The target is a bacterial clan AA aspartic protease.

Target sequence: MGRVVASVTIANVASSERLRCDALVDTGASYMTLPLAWRERLGELETVRTVVELETATQEVRKGEVCGPVRIEIEGFAPVFSEVLFVEMTPEEGQYEPLLGYIVLEQSQATVDPLGQRLIHVKRMDLKRGCEGRKMGR

Starting nanobody, numbered sequentially rather than by an antibody scheme: QVQLVESGGGLVQAGGSLRLSCAASGSIGRIDLMGWYRQAPGKQRELVAAIVNGVRILYADSVKGRFTLSRDNAKNTVYLQMNSLKPEDTAVYYCNVQSEGDYWGQGTQVTVSS

Computed backbone of the complex, before any changes:
Amino acid sequence: MGRVVASVTIANVASSERLRCDALVDTGASYMTLPLAWRERLGELETVRTVVELETATQEVRKGEVCGPVRIEIEGFAPVFSEVLFVEMTPEEGQYEPLLGYIVLEQSQATVDPLGQRLIHVKRMDLKRGCEGRKMGR
Amino acid sequence: QVQLVESGGGLVQAGGSLRLSCAASGSIGRIDLMGWYRQAPGKQRELVAAIVNGVRILYADSVKGRFTLSRDNAKNTVYLQMNSLKPEDTAVYYCNVQSEGDYWGQGTQVTVSS
């Protein structure tokens, strides 16, 4: 499958600060993940917890902060309240690559369309009926 | 549609207390945020206190330690206990419920005199 990018707006709940970015959809990531350099653009945010991870390829220790709550809106989907993970990122040619993780995707009822390389809505009825393999009466 | 019933505002001397109440009714669905915002003349509307995702209580720094948000889940009601009121707390206080839609109360005036 190719890369799926979504337009996302992230807003502070307590103030007017917000940002909009294109985020790479990455279901291997848990959180909406932003560069630490962007933290102050969202104003005052409470740190929920600190995450420390070792990168196995480089054996570097990376620290991240999970902050929130924030309001997160994927373009075309209803907004949700969630958290953001801030980590150090190295920009390439002045561009960062934010990640849209599975927590926000699931909250927004969004899934990756493998054929169209885009996000689509999860249909509650279709998902339940299709998984059962049963023909429902009319 | 969601209907919001606010009560408890008024005039109070500095150092005094007020309790605001907001009850939500109607076709509510899952409540993602419920709480209070306020707006003073010439200022932007700002958060005072809210319950987010039913579990997390968020307070503005200016009210921490003085205001307490509580809830009655059976009645879809939140209460804002406002103690040690200051003239700077003077504003219109709005109940807000965010669910599938974004709903606001009519607002209630809180005036704190010196």

Every structure and every change in binding described here is a computational prediction, unconfirmed by measurement.

Problem: Is L33V/R56Q in the binder likely to strengthen binding?

Solution: No, it probably weakens it. In the starting design, L33 in CDR1 rests against target F81, while R56 in CDR2 forms salt bridges with target E46 and E83 and a hydrogen bond to the G68 backbone. The variant cannot be placed reliably. Valine's shorter reach or glutamine's lack of charge could be responsible, and the starting design remains the reference.

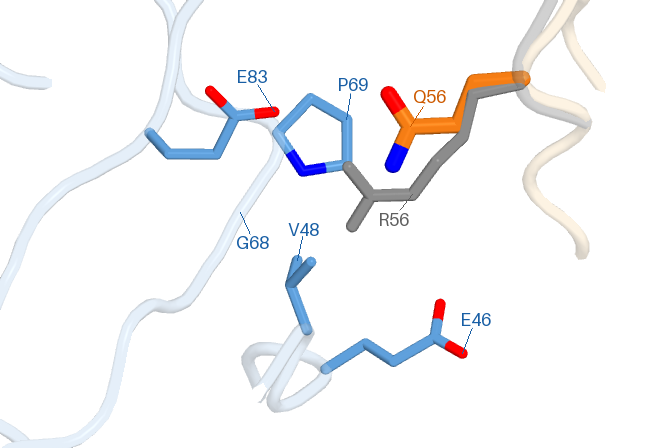
R56Q on the earlier pose near target E46, G68 and E83, with the old side chain gray, the new one orange and target residues blue. In every panel, a dashed line is a polar contact in that particular model; only those that persist from model to model count as bonds in the text.

Problem: Is predicted binding impaired by D32Y?

Solution: Yes, impaired. D32 in CDR1 lies against target F81. An aromatic ring might seem a natural partner for phenylalanine, but the variant has no dependable pose to explain the setback. The reference stands.

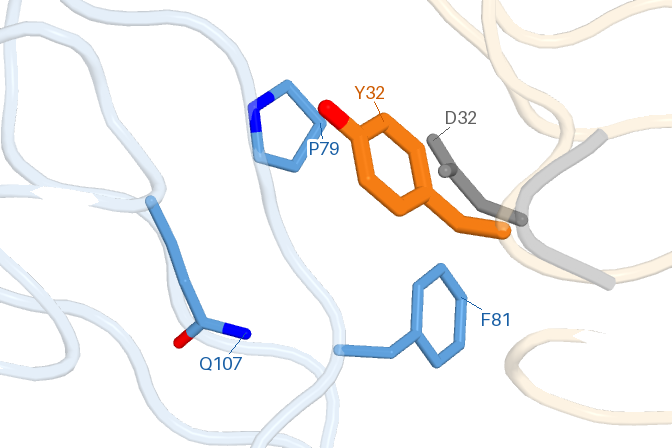
D32Y beside target P79, F81 and Q107.

Problem: Is L58K expected to let the binder engage the target more strongly?

Solution: No, less strongly in the model. L58 in CDR2 touches target V13 and P69, and with lysine the binder's placement is uncertain. A charge probably suits this nonpolar patch poorly, and leucine stays.

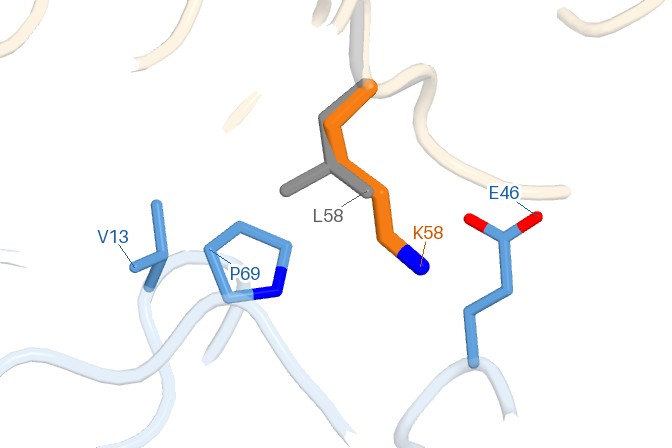
L58K overlaid on the earlier pose, with target V13, E46 and P69.

Problem: Is modelled binding preserved in the I31N variant?

Solution: Preserved and improved, by prediction. I31 in CDR1 has no stable target contact, whereas asparagine grazes target F81 and Q107. A small amide may be a better neighbour for glutamine, though such light contacts are thin evidence. This variant becomes the reference.

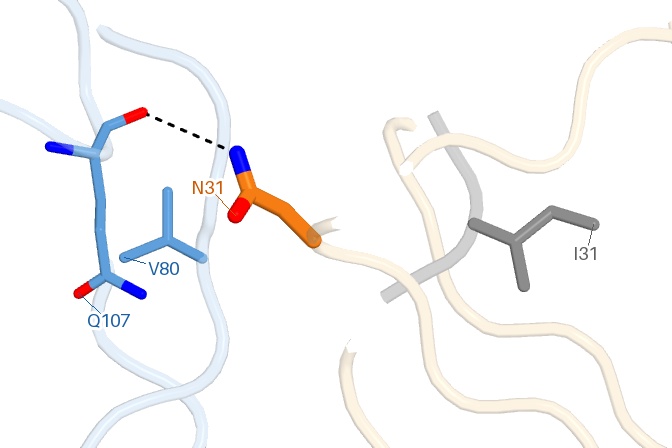
I31N near target V80 and Q107, with the old binder laid onto the new pose.

Problem: Is N53M/R56L likely to strengthen binding?

Solution: No, it probably weakens it greatly. In the reference's CDR2, N53 hydrogen-bonds to the backbone of target F81, while R56 pairs with target E46, bonds to the G68 backbone and leans on P69. No reliable pose emerges for the variant. Neither new side chain can replace those polar links, which may explain the decline, and both are dropped.

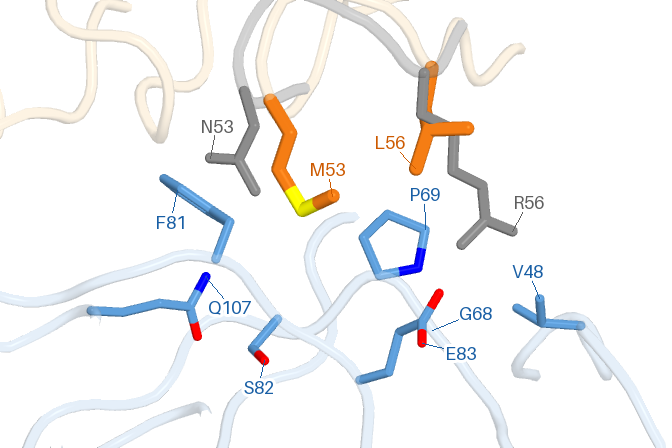
N53M/R56L with target G68, P69, F81 and E83.

Problem: Is computed binding impaired by M34R?

Solution: Not at all; it is predicted to be enhanced. Neither methionine nor arginine at this CDR1 position keeps a steady hold on the target, and a salt bridge from binder K64 to target E46 disappears. The contacts do not explain the gain, but M34R joins I31N in the reference.

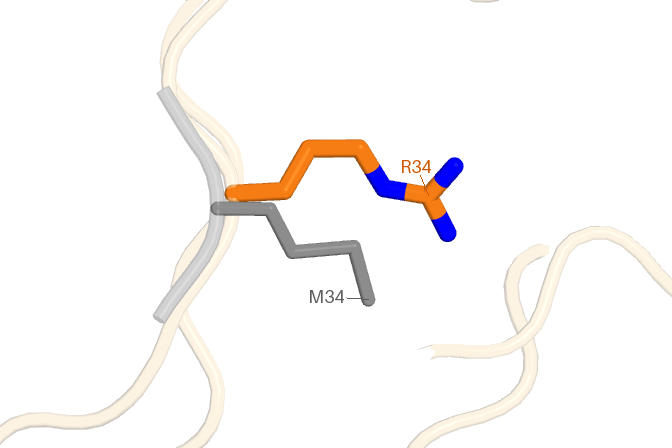
M34R, with no target residue close enough to draw.

Problem: Should we expect S99D to make the binder engage more strongly?

Solution: No, about as strongly in the model. Either residue in CDR3 only brushes target P79. Elsewhere, binder N31 gains a hydrogen bond to target Q107 and binder E100 settles against target A78, so added contacts need not mean a better design. The reference keeps serine.

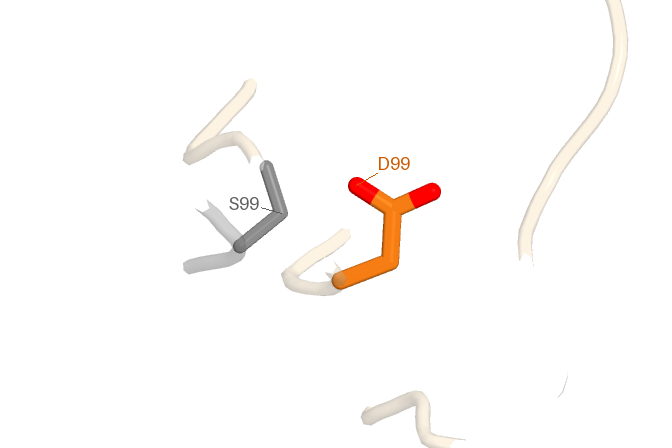
S99D, with no target residue within drawing distance.

Problem: Is predicted binding preserved in the L33R variant?

Solution: No, it is computed to be sharply reduced. L33 in the reference nestles against target V13 and F81, while the arginine variant finds no convincing pose. A long, charged side chain probably fits badly against these hydrophobic partners. Leucine is retained.

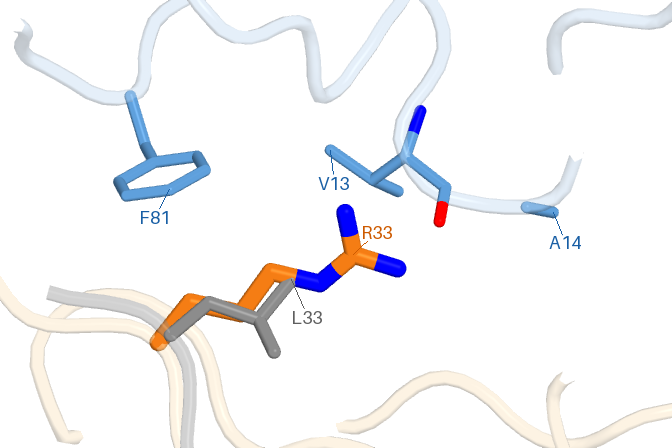
L33R placed on the earlier pose, near target V13, A14 and F81.

Problem: Is L33M/L58N likely to strengthen binding?

Solution: No, it probably weakens it considerably. M33 still meets target V13 and F81, and N58 still meets target P69, but binder V52 loses its contact with F81. Methionine's flexibility or asparagine's polarity may make for poorer packing; the pair does not tell us which. Neither is kept.

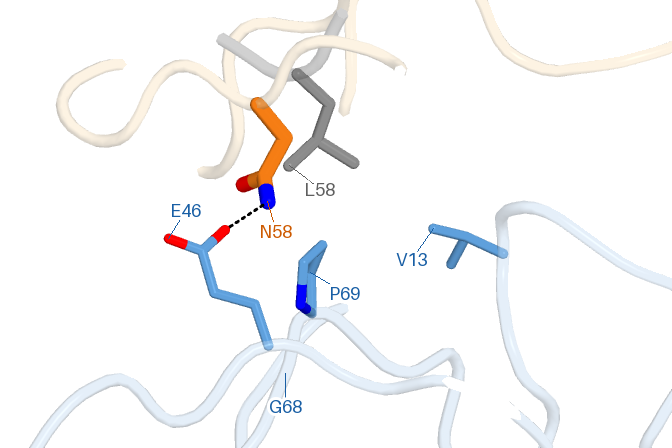
L58N with target V13, E46, G68 and P69.

Problem: Is modelled binding impaired by D32Y/S99D?

Solution: No, it is predicted to be preserved. Before and after, binder position 32 skims target F81 and position 99 skims target P79. As with S99D alone, binder N31 bonds to target Q107, here also packing against it, and binder E100 meets target A78. The earlier cost of D32Y is absent, suggesting that its effect depends on the surrounding sequence. The reference is unchanged.

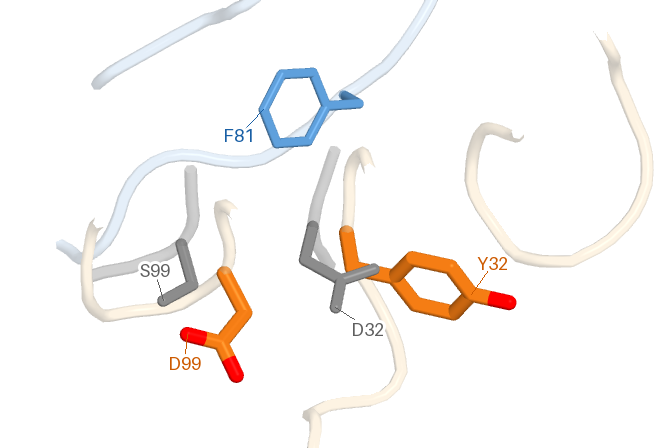
D32Y/S99D with target F81.

Problem: Will R56L/E100M let the binder engage the target more strongly in the model?

Solution: No, the prediction is less strongly. L56 keeps arginine's contact with target P69 but gives up the salt bridge to E46 and the hydrogen bond to the G68 backbone. In CDR3, E100 lightly touches target A78 and P79, and M100 only A78. The lost polar bonds are a plausible cause, though the substitutions are not separated. The reference stands.

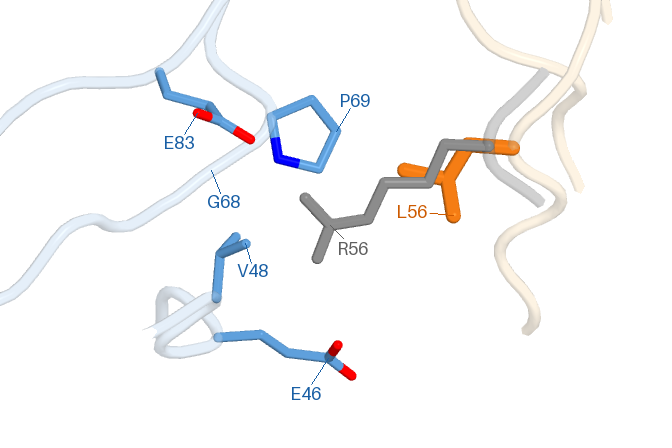
R56L among target E46, G68, P69 and E83.

Problem: Is computed binding preserved in the L58G variant?

Solution: No, it is predicted to fall steeply. L58 sits against target P69, and the glycine variant cannot be positioned with confidence. Removing the side chain presumably uncovers the proline and may loosen the binder's backbone. Leucine stays.

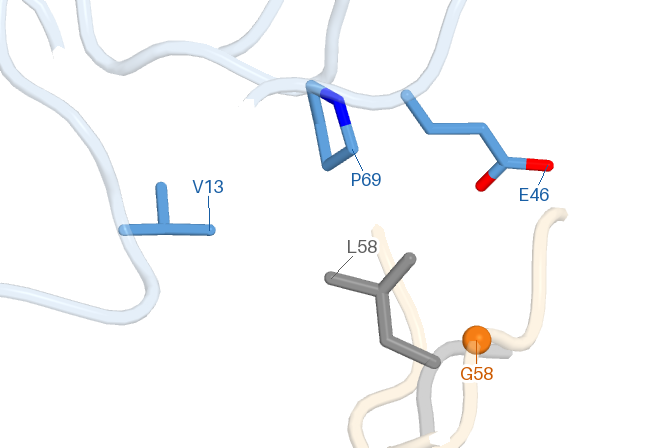
L58G near target V13, E46 and P69.

Problem: Is L33N likely to strengthen binding?

Solution: No, it probably weakens it severely. L33 covers target V13 and F81, whereas asparagine yields no trustworthy pose. The two are similar in size, so this site appears to need a nonpolar surface as well as the right bulk. The substitution is discarded.

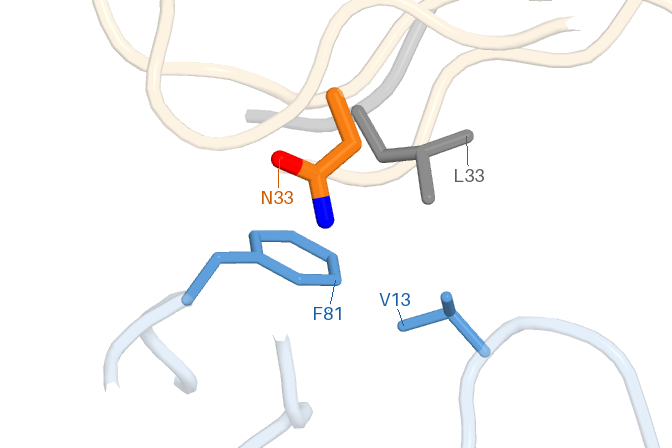
L33N superimposed on the earlier pose, beside target V13 and F81.

Problem: Is predicted binding impaired by D32Y/I57F?

Solution: Not at all; the model has it enhanced. Y32, like aspartate, just grazes target F81, and position 57 in CDR2 has no lasting target contact with either side chain. Binder N31 gains a hydrogen bond to target Q107, while binder R56 stops packing against target P69. That bond also appears in variants with no benefit, so the contacts leave the gain unexplained, and I57F is never tested alone. Both substitutions enter the reference.

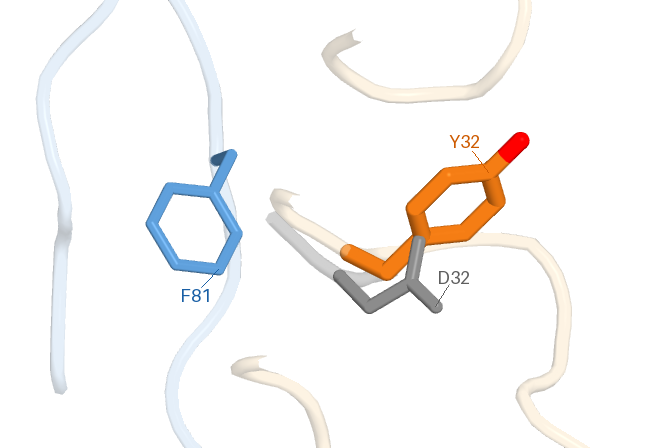
D32Y next to target F81.

Problem: Is L58Y expected to let the binder engage the target more strongly?

Solution: No, less strongly by prediction. Where leucine touches target P69, tyrosine also reaches V48, G68 and E83, hydrogen-bonding to the last. The pose shifts: binder L33 meets target P69, binder N31 trades its bonds to target Q107 for the backbones of P79 and F81, and binder R56 loses its salt bridge to target E46. The larger ring seems to win its contacts at the expense of better ones, and the reference holds.

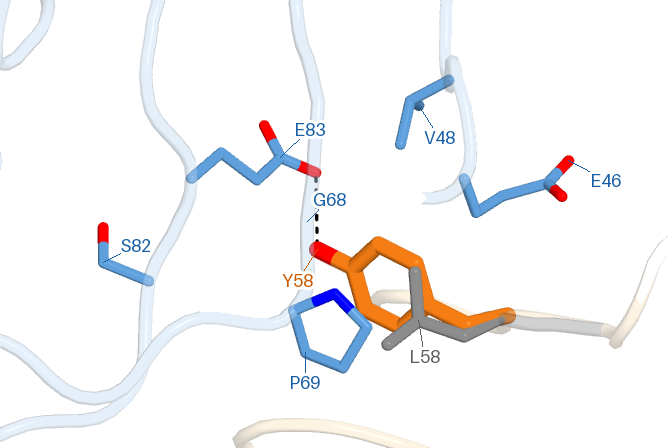
L58Y with target V48, G68, P69 and E83, the old binder laid onto the new pose.

Problem: Is modelled binding preserved in the N31M variant?

Solution: No, it is predicted to be greatly reduced. N31 now lies against target V80 and Q107, hydrogen-bonding to both the backbone and the side chain of Q107. The methionine variant has no reliable pose. Like the original isoleucine, it lacks an amide, which suggests that this site rewards hydrogen bonding. Asparagine remains.

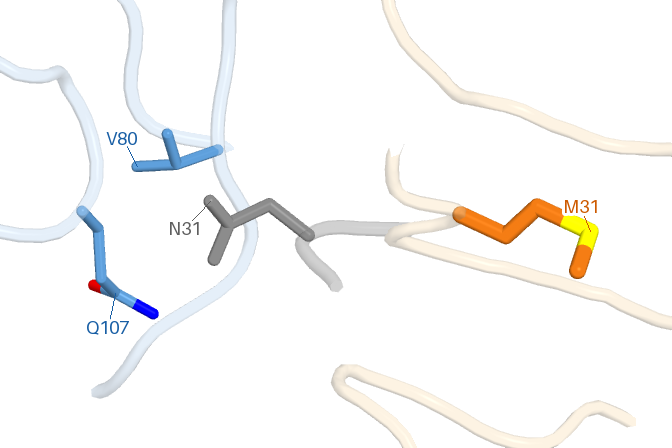
N31M set on the earlier pose, near target V80 and Q107.

Problem: Is L58F likely to strengthen binding?

Solution: No, it probably weakens it. Phenylalanine keeps leucine's contact with target P69, and binder R56 gains one with target V48. Binder N31, however, loses its bond to the side chain of target Q107 while gaining one to the F81 backbone. As with tyrosine, extra bulk may disturb the fit elsewhere. The reference keeps leucine.

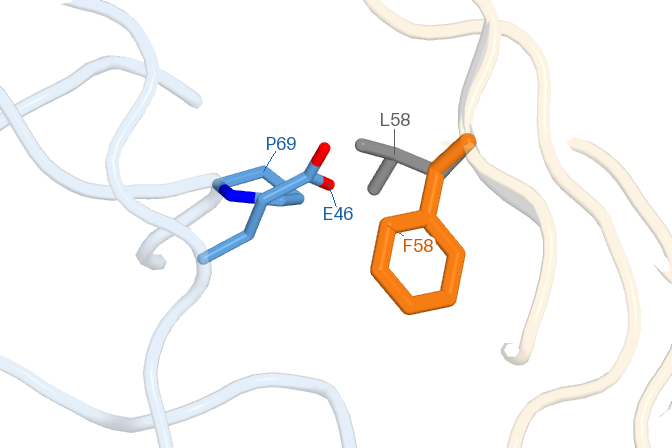
L58F beside target E46 and P69, with the old binder laid onto the new pose.

The best design overall is I31N/D32Y/M34R/I57F. It is predicted to bind far better than the starting nanobody, with moderate confidence in its modelled interface.

Final sequence: QVQLVESGGGLVQAGGSLRLSCAASGSIGRNYLRGWYRQAPGKQRELVAAIVNGVRFLYADSVKGRFTLSRDNAKNTVYLQMNSLKPEDTAVYYCNVQSEGDYWGQGTQVTVSS

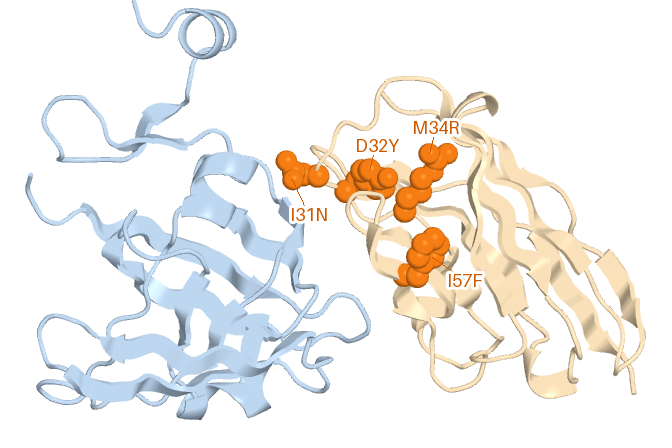
The final complex, with the target pale blue, the binder pale orange and the side chains of I31N/D32Y/M34R/I57F as orange spheres.

What, then, does this target want from a binder? The predictions favor medium-sized aliphatic side chains on its nonpolar patch: binder L33 against target V13 and F81, and binder L58 against target P69. Around these they favor specific polar partners: a small amide at binder position 31 for target Q107 and, judging only from paired substitutions, binder R56 for target E46, E83 and the G68 backbone, and binder N53 for the backbone of target F81.

Four untested binder residues complete the modelled interface. Y37 bonds to the backbone of target V13, L47 meets target A14, V52 meets target P69 and F81, and Q98 also rests on F81. The predictions further favor M34R and the pair D32Y/I57F, although these make little or no direct contact.

They disfavor charged or polar residues at binder position 33; charge, glycine or aromatic rings at 58; hydrophobic residues at 31; and variants that give up arginine at 56. Extra contacts are no assurance of better predicted binding, especially when existing hydrogen bonds or salt bridges are lost in exchange.